Student: The target is a bacterial plasmid stabilization system protein: MNLEKNWELKIDPGVYKDLSKIPKNYATKIWDAISYFSNSPYSGDIEKIKGEVNLWRRRVGVYRIFYEIYPKVNFIHILWIERRSSKTY

The starting binder is a nanobody: EVQLVESGGGLVQAGGSLRLFCAASGFTFGDYHDSWLRQAPGKRREWVALIFVDGTTAYADSVKDRFTISRDNAKNTVSLQMNSLKPEDTAIYFCARTRKPSRRSYGSPDMYWGQGTQVTVSS

Folding the sequences together gives this model.
Amino acid sequence: MNLEKNWELKIDPGVYKDLSKIPKNYATKIWDAISYFSNSPYSGDIEKIKGEVNLWRRRVGVYRIFYEIYPKVNFIHILWIERRSSKTY
Amino acid sequence: EVQLVESGGGLVQAGGSLRLFCAASGFTFGDYHDSWLRQAPGKRREWVALIFVDGTTAYADSVKDRFTISRDNAKNTVSLQMNSLKPEDTAIYFCARTRKPSRRSYGSPDMYWGQGTQVTVSS
């Protein structure tokens, strides 16, 4: 893990809008996950998105955090939060 | 037709400075990150500097405090000011533009490259 790196965390303004639409207990869990990204963006239930340059997602319950990782510049950019379709599952 | 054209490369002595320019044309409306990457002989292409949609910048540790990325949206140009150059900065420098991923557009990679400009730093 990149324990020796200090990751800079940037949060897209749209993330705050997404969080405002999410029930408070889930929004808190998502925010806790985001807060840990500066320690390690590679922990948790994560997947790199096929066909993208640097895009990843992390699952937090029924929600997914989408973000970019730029290891060479020690930078993480949180982009949006998305809920899985819940009606058929 | 989208196009990125780099210029400003050349031969410079160690300790010197160069300013690279990248002219962008033909891009569709949208949000883009702009970056400079470089490829030294026998090495993989690596990110050097990045400027996000909102103007936030990020740099590789090896160039931090020596290189400055900037963007002029009115002129559709991206530049890289390189100061205190070292022989290890010798590389082909590429301008790149990547569409910022969104929930509507992800899964369709949208990264564009210029042809590169050679920078050679002599000792």

Where do they meet?

Tutor: On a face of target strands bearing L55, F66, Y70, F75, L79 and W80, with charged K10, E52 and E68 among or beside them. Numbering is sequential along each chain, not by an antibody scheme. The binder's CDR2 lies over target K10, Y70 and F75, while CDR3 covers target L55 and W80. All structures and outcomes here are predictions, with no measurements behind them.

Student: Is the design with T56Y, T57Y, S102W and Y106M a poorer binder than the start?

Tutor: Yes, it is predicted to be far poorer. Binder T56 originally hydrogen-bonds to target K10, and Y106 rests against target I49, L55, F66 and W80. The variant has no reliable placement, so losing those contacts is only a possible cause.

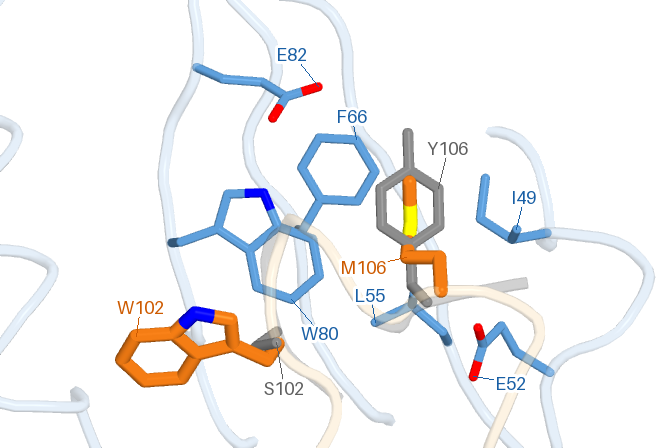
Y106M and S102W, old side chains gray and new ones orange, with target residues including L55, F66 and W80 in blue. Throughout, dashed lines are the polar contacts of just the one model drawn; a bond that most other predictions lack is treated as absent in the text.

Student: Should P101Y, S102T, R104D and M111E go into affinity maturation?

Tutor: Not as a set; they are predicted to undermine binding. Y101 adds hydrogen bonds to target E52 and the backbone of V53 and N54, but CDR3 loses contact with target I49 and G51. The two new acidic residues may suit this acidic region poorly.

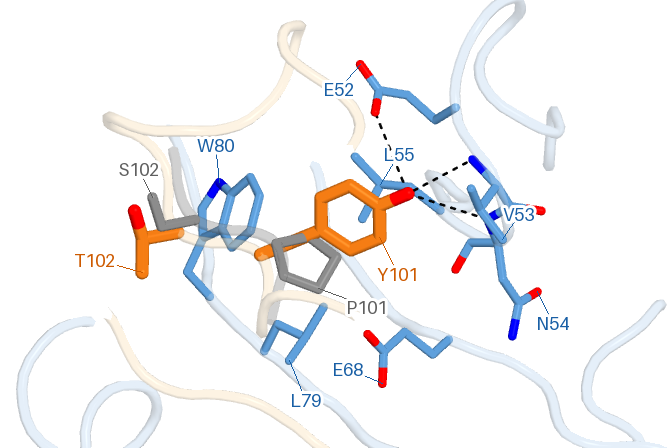
P101Y and S102T near target E52, L55, E68 and W80.

Student: Are L50W, S102V, Y106I and G107L likely to make the binder stickier?

Tutor: No, it is expected to be much less sticky. In the start, L50 touches target Y70 and the G107 backbone bonds to target E52. Larger residues might crowd both places, but no dependable pose emerges to check that.

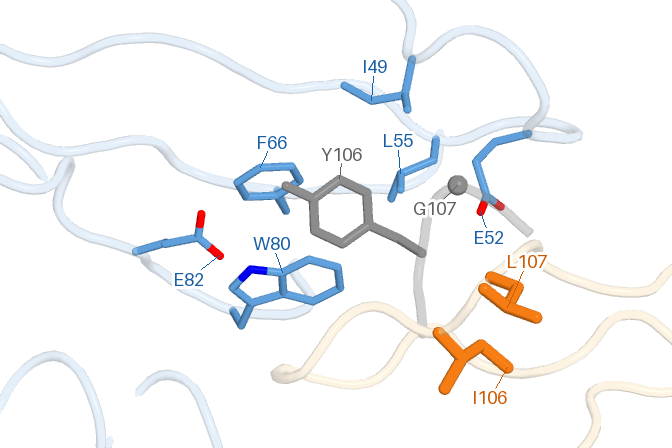
Y106I and G107L, laid onto the earlier design's pose, near target E52, L55, F66 and W80.

Student: Does it bind better with Y59D, T98L, K100L and G107H?

Tutor: No, the prediction is far worse. Leucine cannot keep the salt bridge from binder K100 to target D12, and the flexible G107 is replaced again. The new contacts are too uncertain to assign blame.

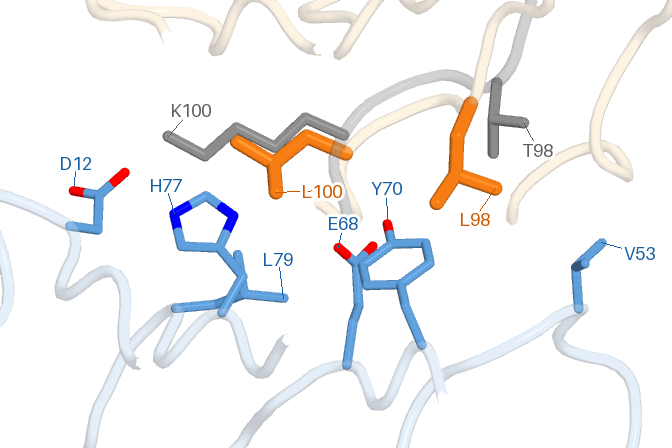
K100L and T98L near target D12, V53, E68 and L79.

Student: Does S102T alone bind less or more avidly than the running best?

Tutor: About equally, as modelled. Serine and threonine both only graze target W80 from this CDR3 position, so the extra methyl seems to have little to do. The start remains the running best.

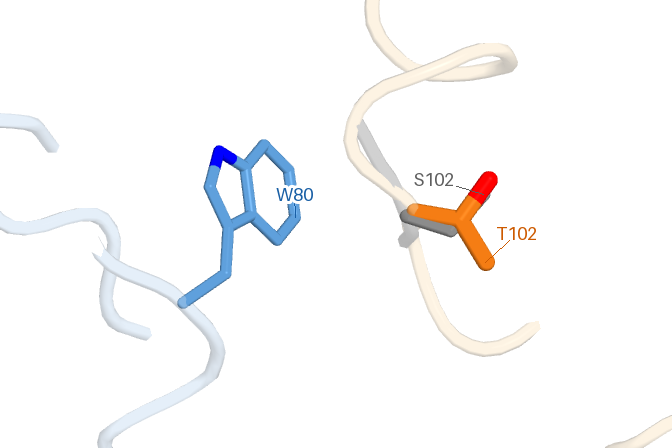
S102T beside target W80.

Student: Is the design with L50P, T98R, P101Y and S102T a poorer binder?

Tutor: No, it is predicted to be better, and becomes the running best. In CDR3, T98 hardly reaches the target, whereas R98 forms a salt bridge with target E68, which loses its bond to binder H33. Y101 keeps the proline's packing and adds hydrogen bonds to target E52 and the V53 backbone. In CDR2, P50 touches target V73 as well as Y70. P101Y and S102T also appear in an earlier, weaker design, so the accompanying substitutions evidently matter.

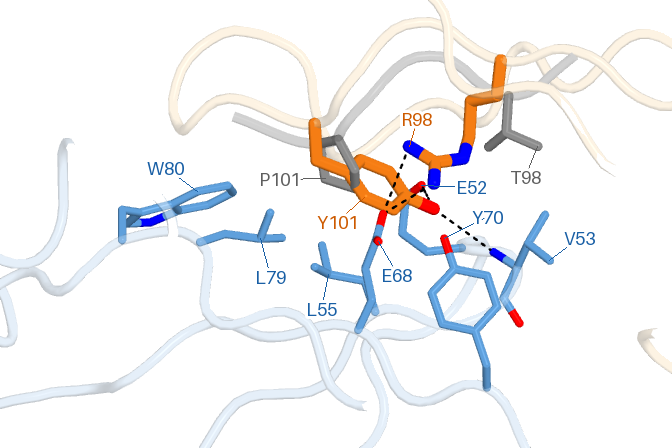
P101Y and T98R near target E52, V53, E68 and W80.

Student: Should H33R, Y59D, R98K and Y106L go into affinity maturation?

Tutor: No; they are predicted to undermine binding badly. R33 in CDR1 gains a salt bridge to target E68, but K98 loses one. L106 keeps only target W80 of the tyrosine's packing partners, suggesting that leucine covers this hydrophobic patch poorly. Binder E46 also loses its salt bridge to target K72.

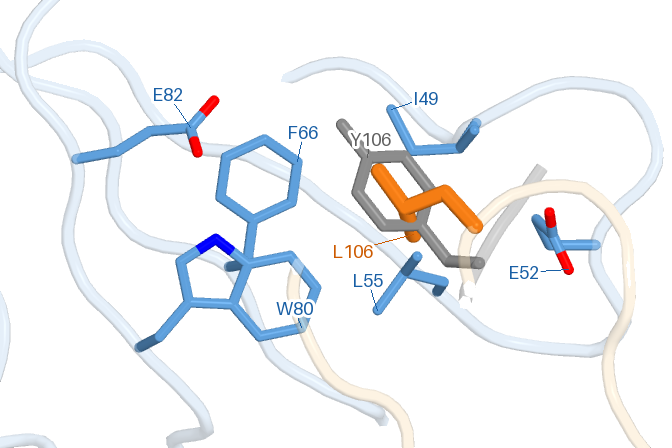
Y106L near target I49, L55, F66 and W80.

Student: Is P109T likely to make the binder stickier?

Tutor: Yes, it is expected to be stickier, and it joins the running best. This CDR3 proline only brushes target E52, while T109 bonds to it through the backbone. Proline lacks a backbone NH, so restoring that donor plausibly explains the gain. Binder R98 also gains a hydrogen bond to target Y70, though Y101 loses its bond to target E52.

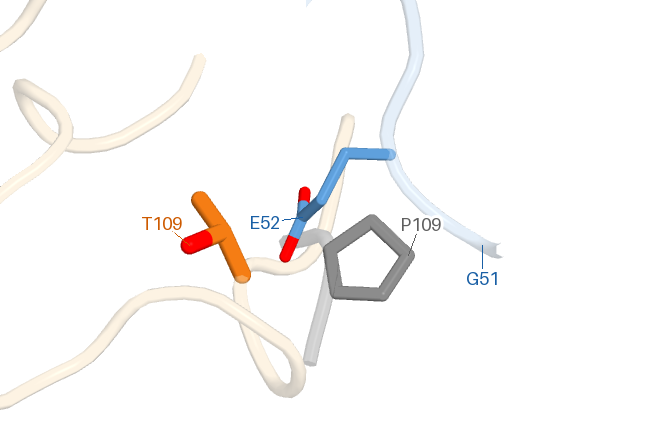
P109T beside target G51 and E52.

Student: Does it bind better with F52L, D54Q, T102W and R103M?

Tutor: No, computed binding is far worse. The set removes the charges behind two salt bridges, binder D54 to target K10 and binder R103 to target D18. That is a plausible cause, though there is no trustworthy new pose.

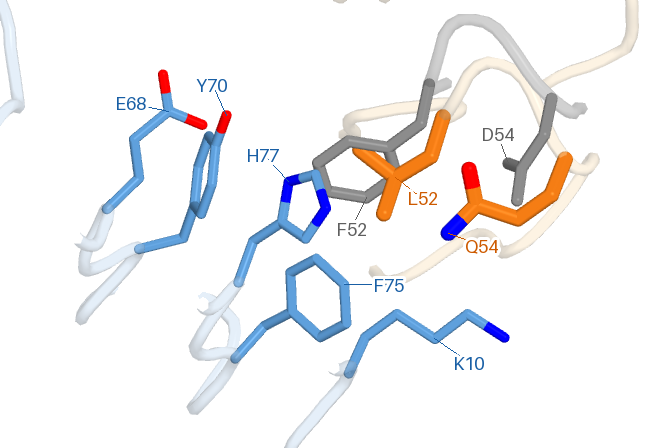
F52L and D54Q near target K10, Y70, F75 and H77.

Student: Does the A58F variant bind less or more avidly?

Tutor: Much less avidly, by prediction. In CDR2, A58 sits against target F75. Phenylalanine keeps that contact and reaches target E8, but binder F52 loses contact with target K10. The ring may disturb its neighbours' fit, although the contacts hardly explain so large a drop.

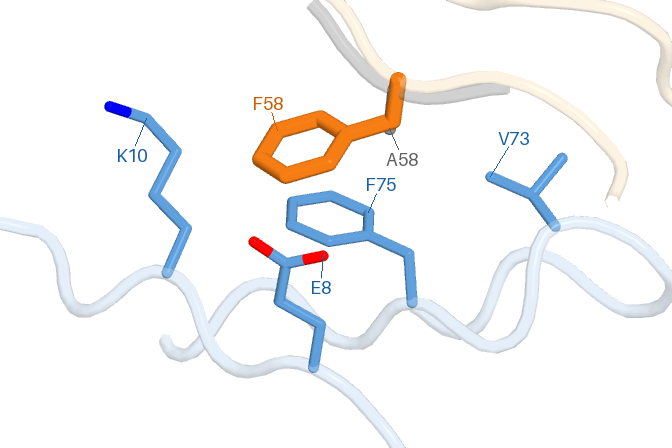
A58F near target E8, K10, V73 and F75.

Student: Is the design with T56D, Y59N, Y101K and R103F a poorer binder?

Tutor: Yes, it is predicted to be much poorer. It gives up the Y101 ring lying against target L55, L79 and W80, and the R103 charge paired with target D18. With no credible placement, the individual effects stay unknown.

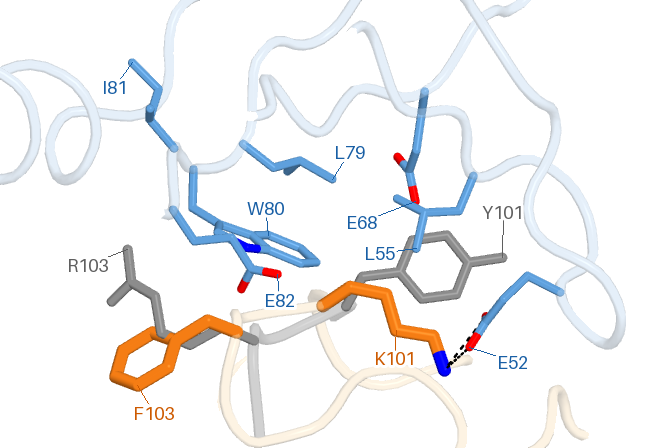
Y101K and R103F near target E52, L55, E68 and W80.

Student: Should F52L, V53A, Y101R and T102S go into affinity maturation?

Tutor: Yes; they are predicted to boost binding, and this design becomes the running best. Like tyrosine, R101 lies against target L55, L79 and W80 and bonds to the V53 backbone. It adds salt bridges to target E52 and E68 and a hydrogen bond to N54. Binder L52 keeps the phenylalanine's contacts except target Y70, while binder A53 and S102 make little or no contact. Arginine's long stem and branched, charged tip seem the likeliest cause, but no design isolates it.

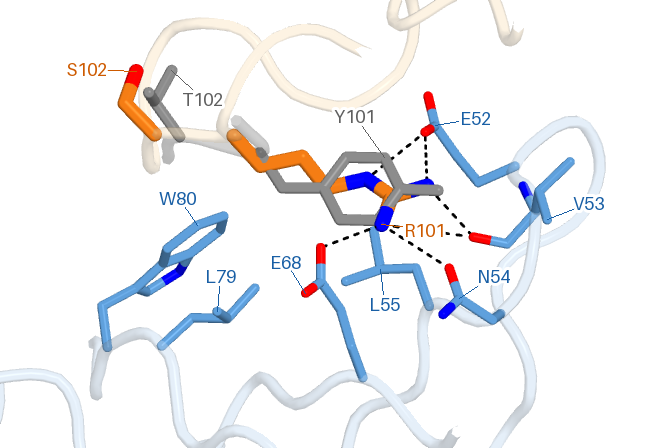
Y101R and T102S near target E52, N54, E68 and W80.

Student: Are P50Y, L52E, R101I and S108F likely to make it stickier?

Tutor: No, it is expected to be far less sticky. I101 touches target E52 and W80 but loses the arginine's salt bridges and hydrogen bonds. Binder E52 pairs with target K10, yet also sits near target E68, where like charges probably repel.

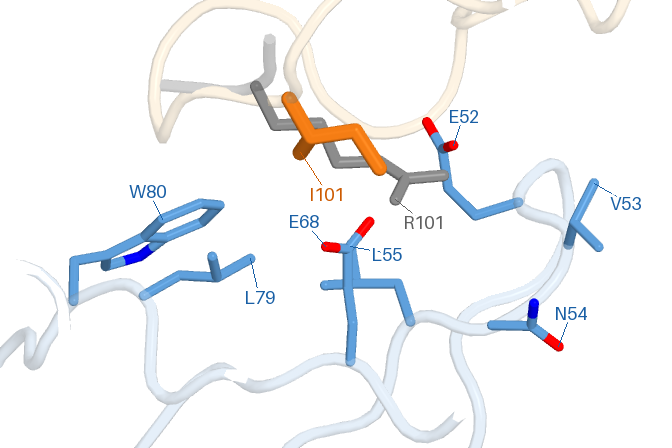
R101I near target E52, L55, E68 and W80.

Student: Does it bind better with K100R, R101S, R104S and T109P?

Tutor: No, modelled binding is much worse. R100 gains a salt bridge to target D12, but short S101 manages only contact with target L55 and a hydrogen bond to E68. Binder positions 108 and 109 also lose their backbone bonds to target E52. The losses apparently outweigh the gain.

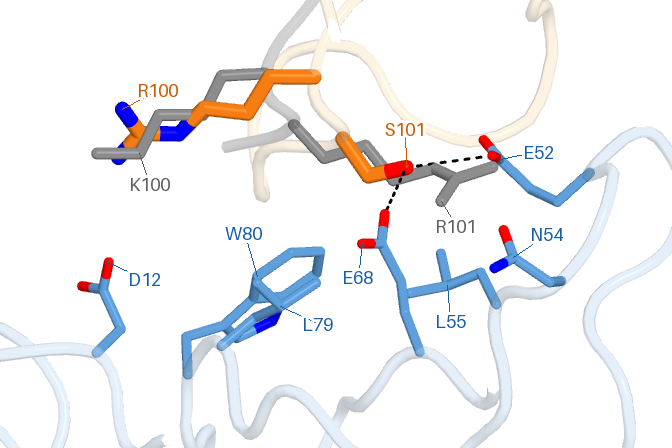
R101S and K100R near target D12, E52, L55 and E68.

Student: With H33R, A58W, R98H and Y106K, does it bind less or more avidly?

Tutor: Far less avidly, according to the prediction. R33 bridges to target E68 while H98 scarcely reaches it, and W58 puts bulk beside target F75 again. K106 gains a salt bridge to target E82 but leaves L55 and F66, probably a poor trade.

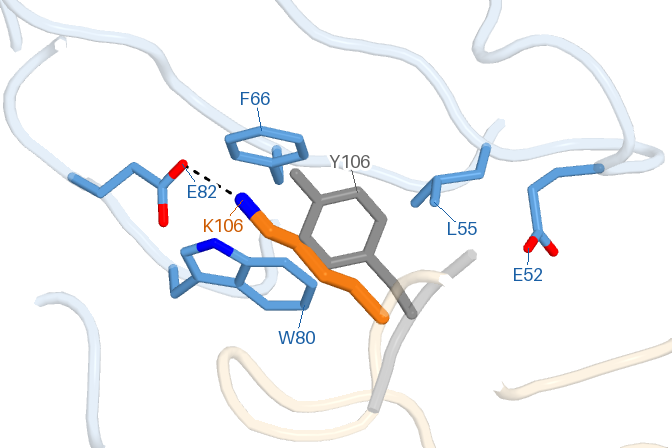
Y106K near target L55, F66, W80 and E82.

Student: Is the D54I variant a poorer binder than the running best?

Tutor: Yes, it is predicted to be far poorer. Isoleucine still touches target K10 but cannot form the aspartate's salt bridge. Binder L52 loses its packing on that lysine, T56 its hydrogen bond to it, and R101 its contact with target W80. This single substitution suggests that the charge pair helps hold CDR2 in place.

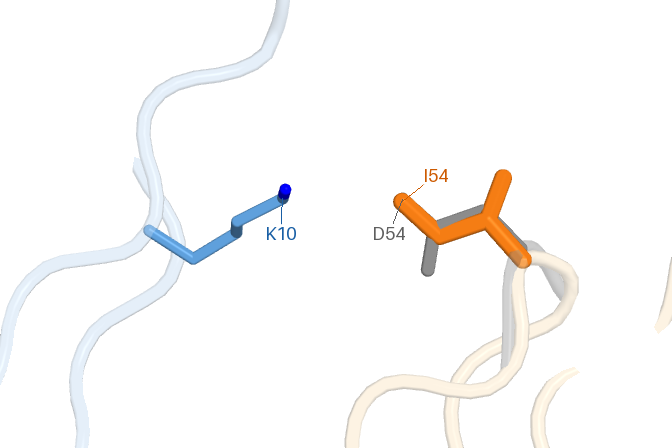
D54I beside target K10.

Student: Which design is best overall?

Tutor: The one carrying L50P, F52L, V53A, T98R, P101R and P109T, with position 102 back to serine. It has a confidently modelled interface and is predicted to bind far better than the start: EVQLVESGGGLVQAGGSLRLFCAASGFTFGDYHDSWLRQAPGKRREWVAPILADGTTAYADSVKDRFTISRDNAKNTVSLQMNSLKPEDTAIYFCARRRKRSRRSYGSTDMYWGQGTQVTVSS

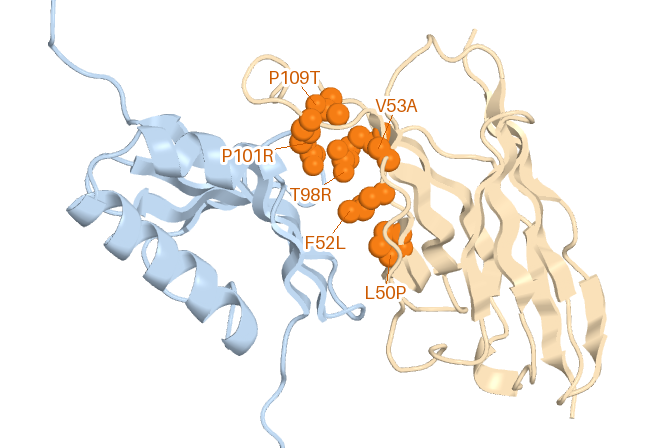
The final complex, target pale blue and binder pale orange, with side chains that differ from the start as orange spheres.

Student: What does this target want from a binder?

Tutor: The predictions favor matched charges around a hydrophobic face. The clearest evidence comes from single substitutions: aspartate at binder position 54 for target K10, a small residue at 58 against target F75, and threonine over proline at 109, where the backbone joins those of 107 and 108 in bonding to target E52.

With less certainty, since they change only in groups, the predictions favor arginines at 98 for target E68, at 101 for target E52 and E68, and at 103 for target D18, plus tyrosine at 106 over target L55, F66 and W80. Binder W47, P50 and L52 supply packing around target Y70 and F75, and framework E46 pairs with target K72. The predictions disfavor bulk at 58, loss of the charge at 54, and sets that replace Y106 or G107 or shorten R101, even when a new salt bridge appears elsewhere.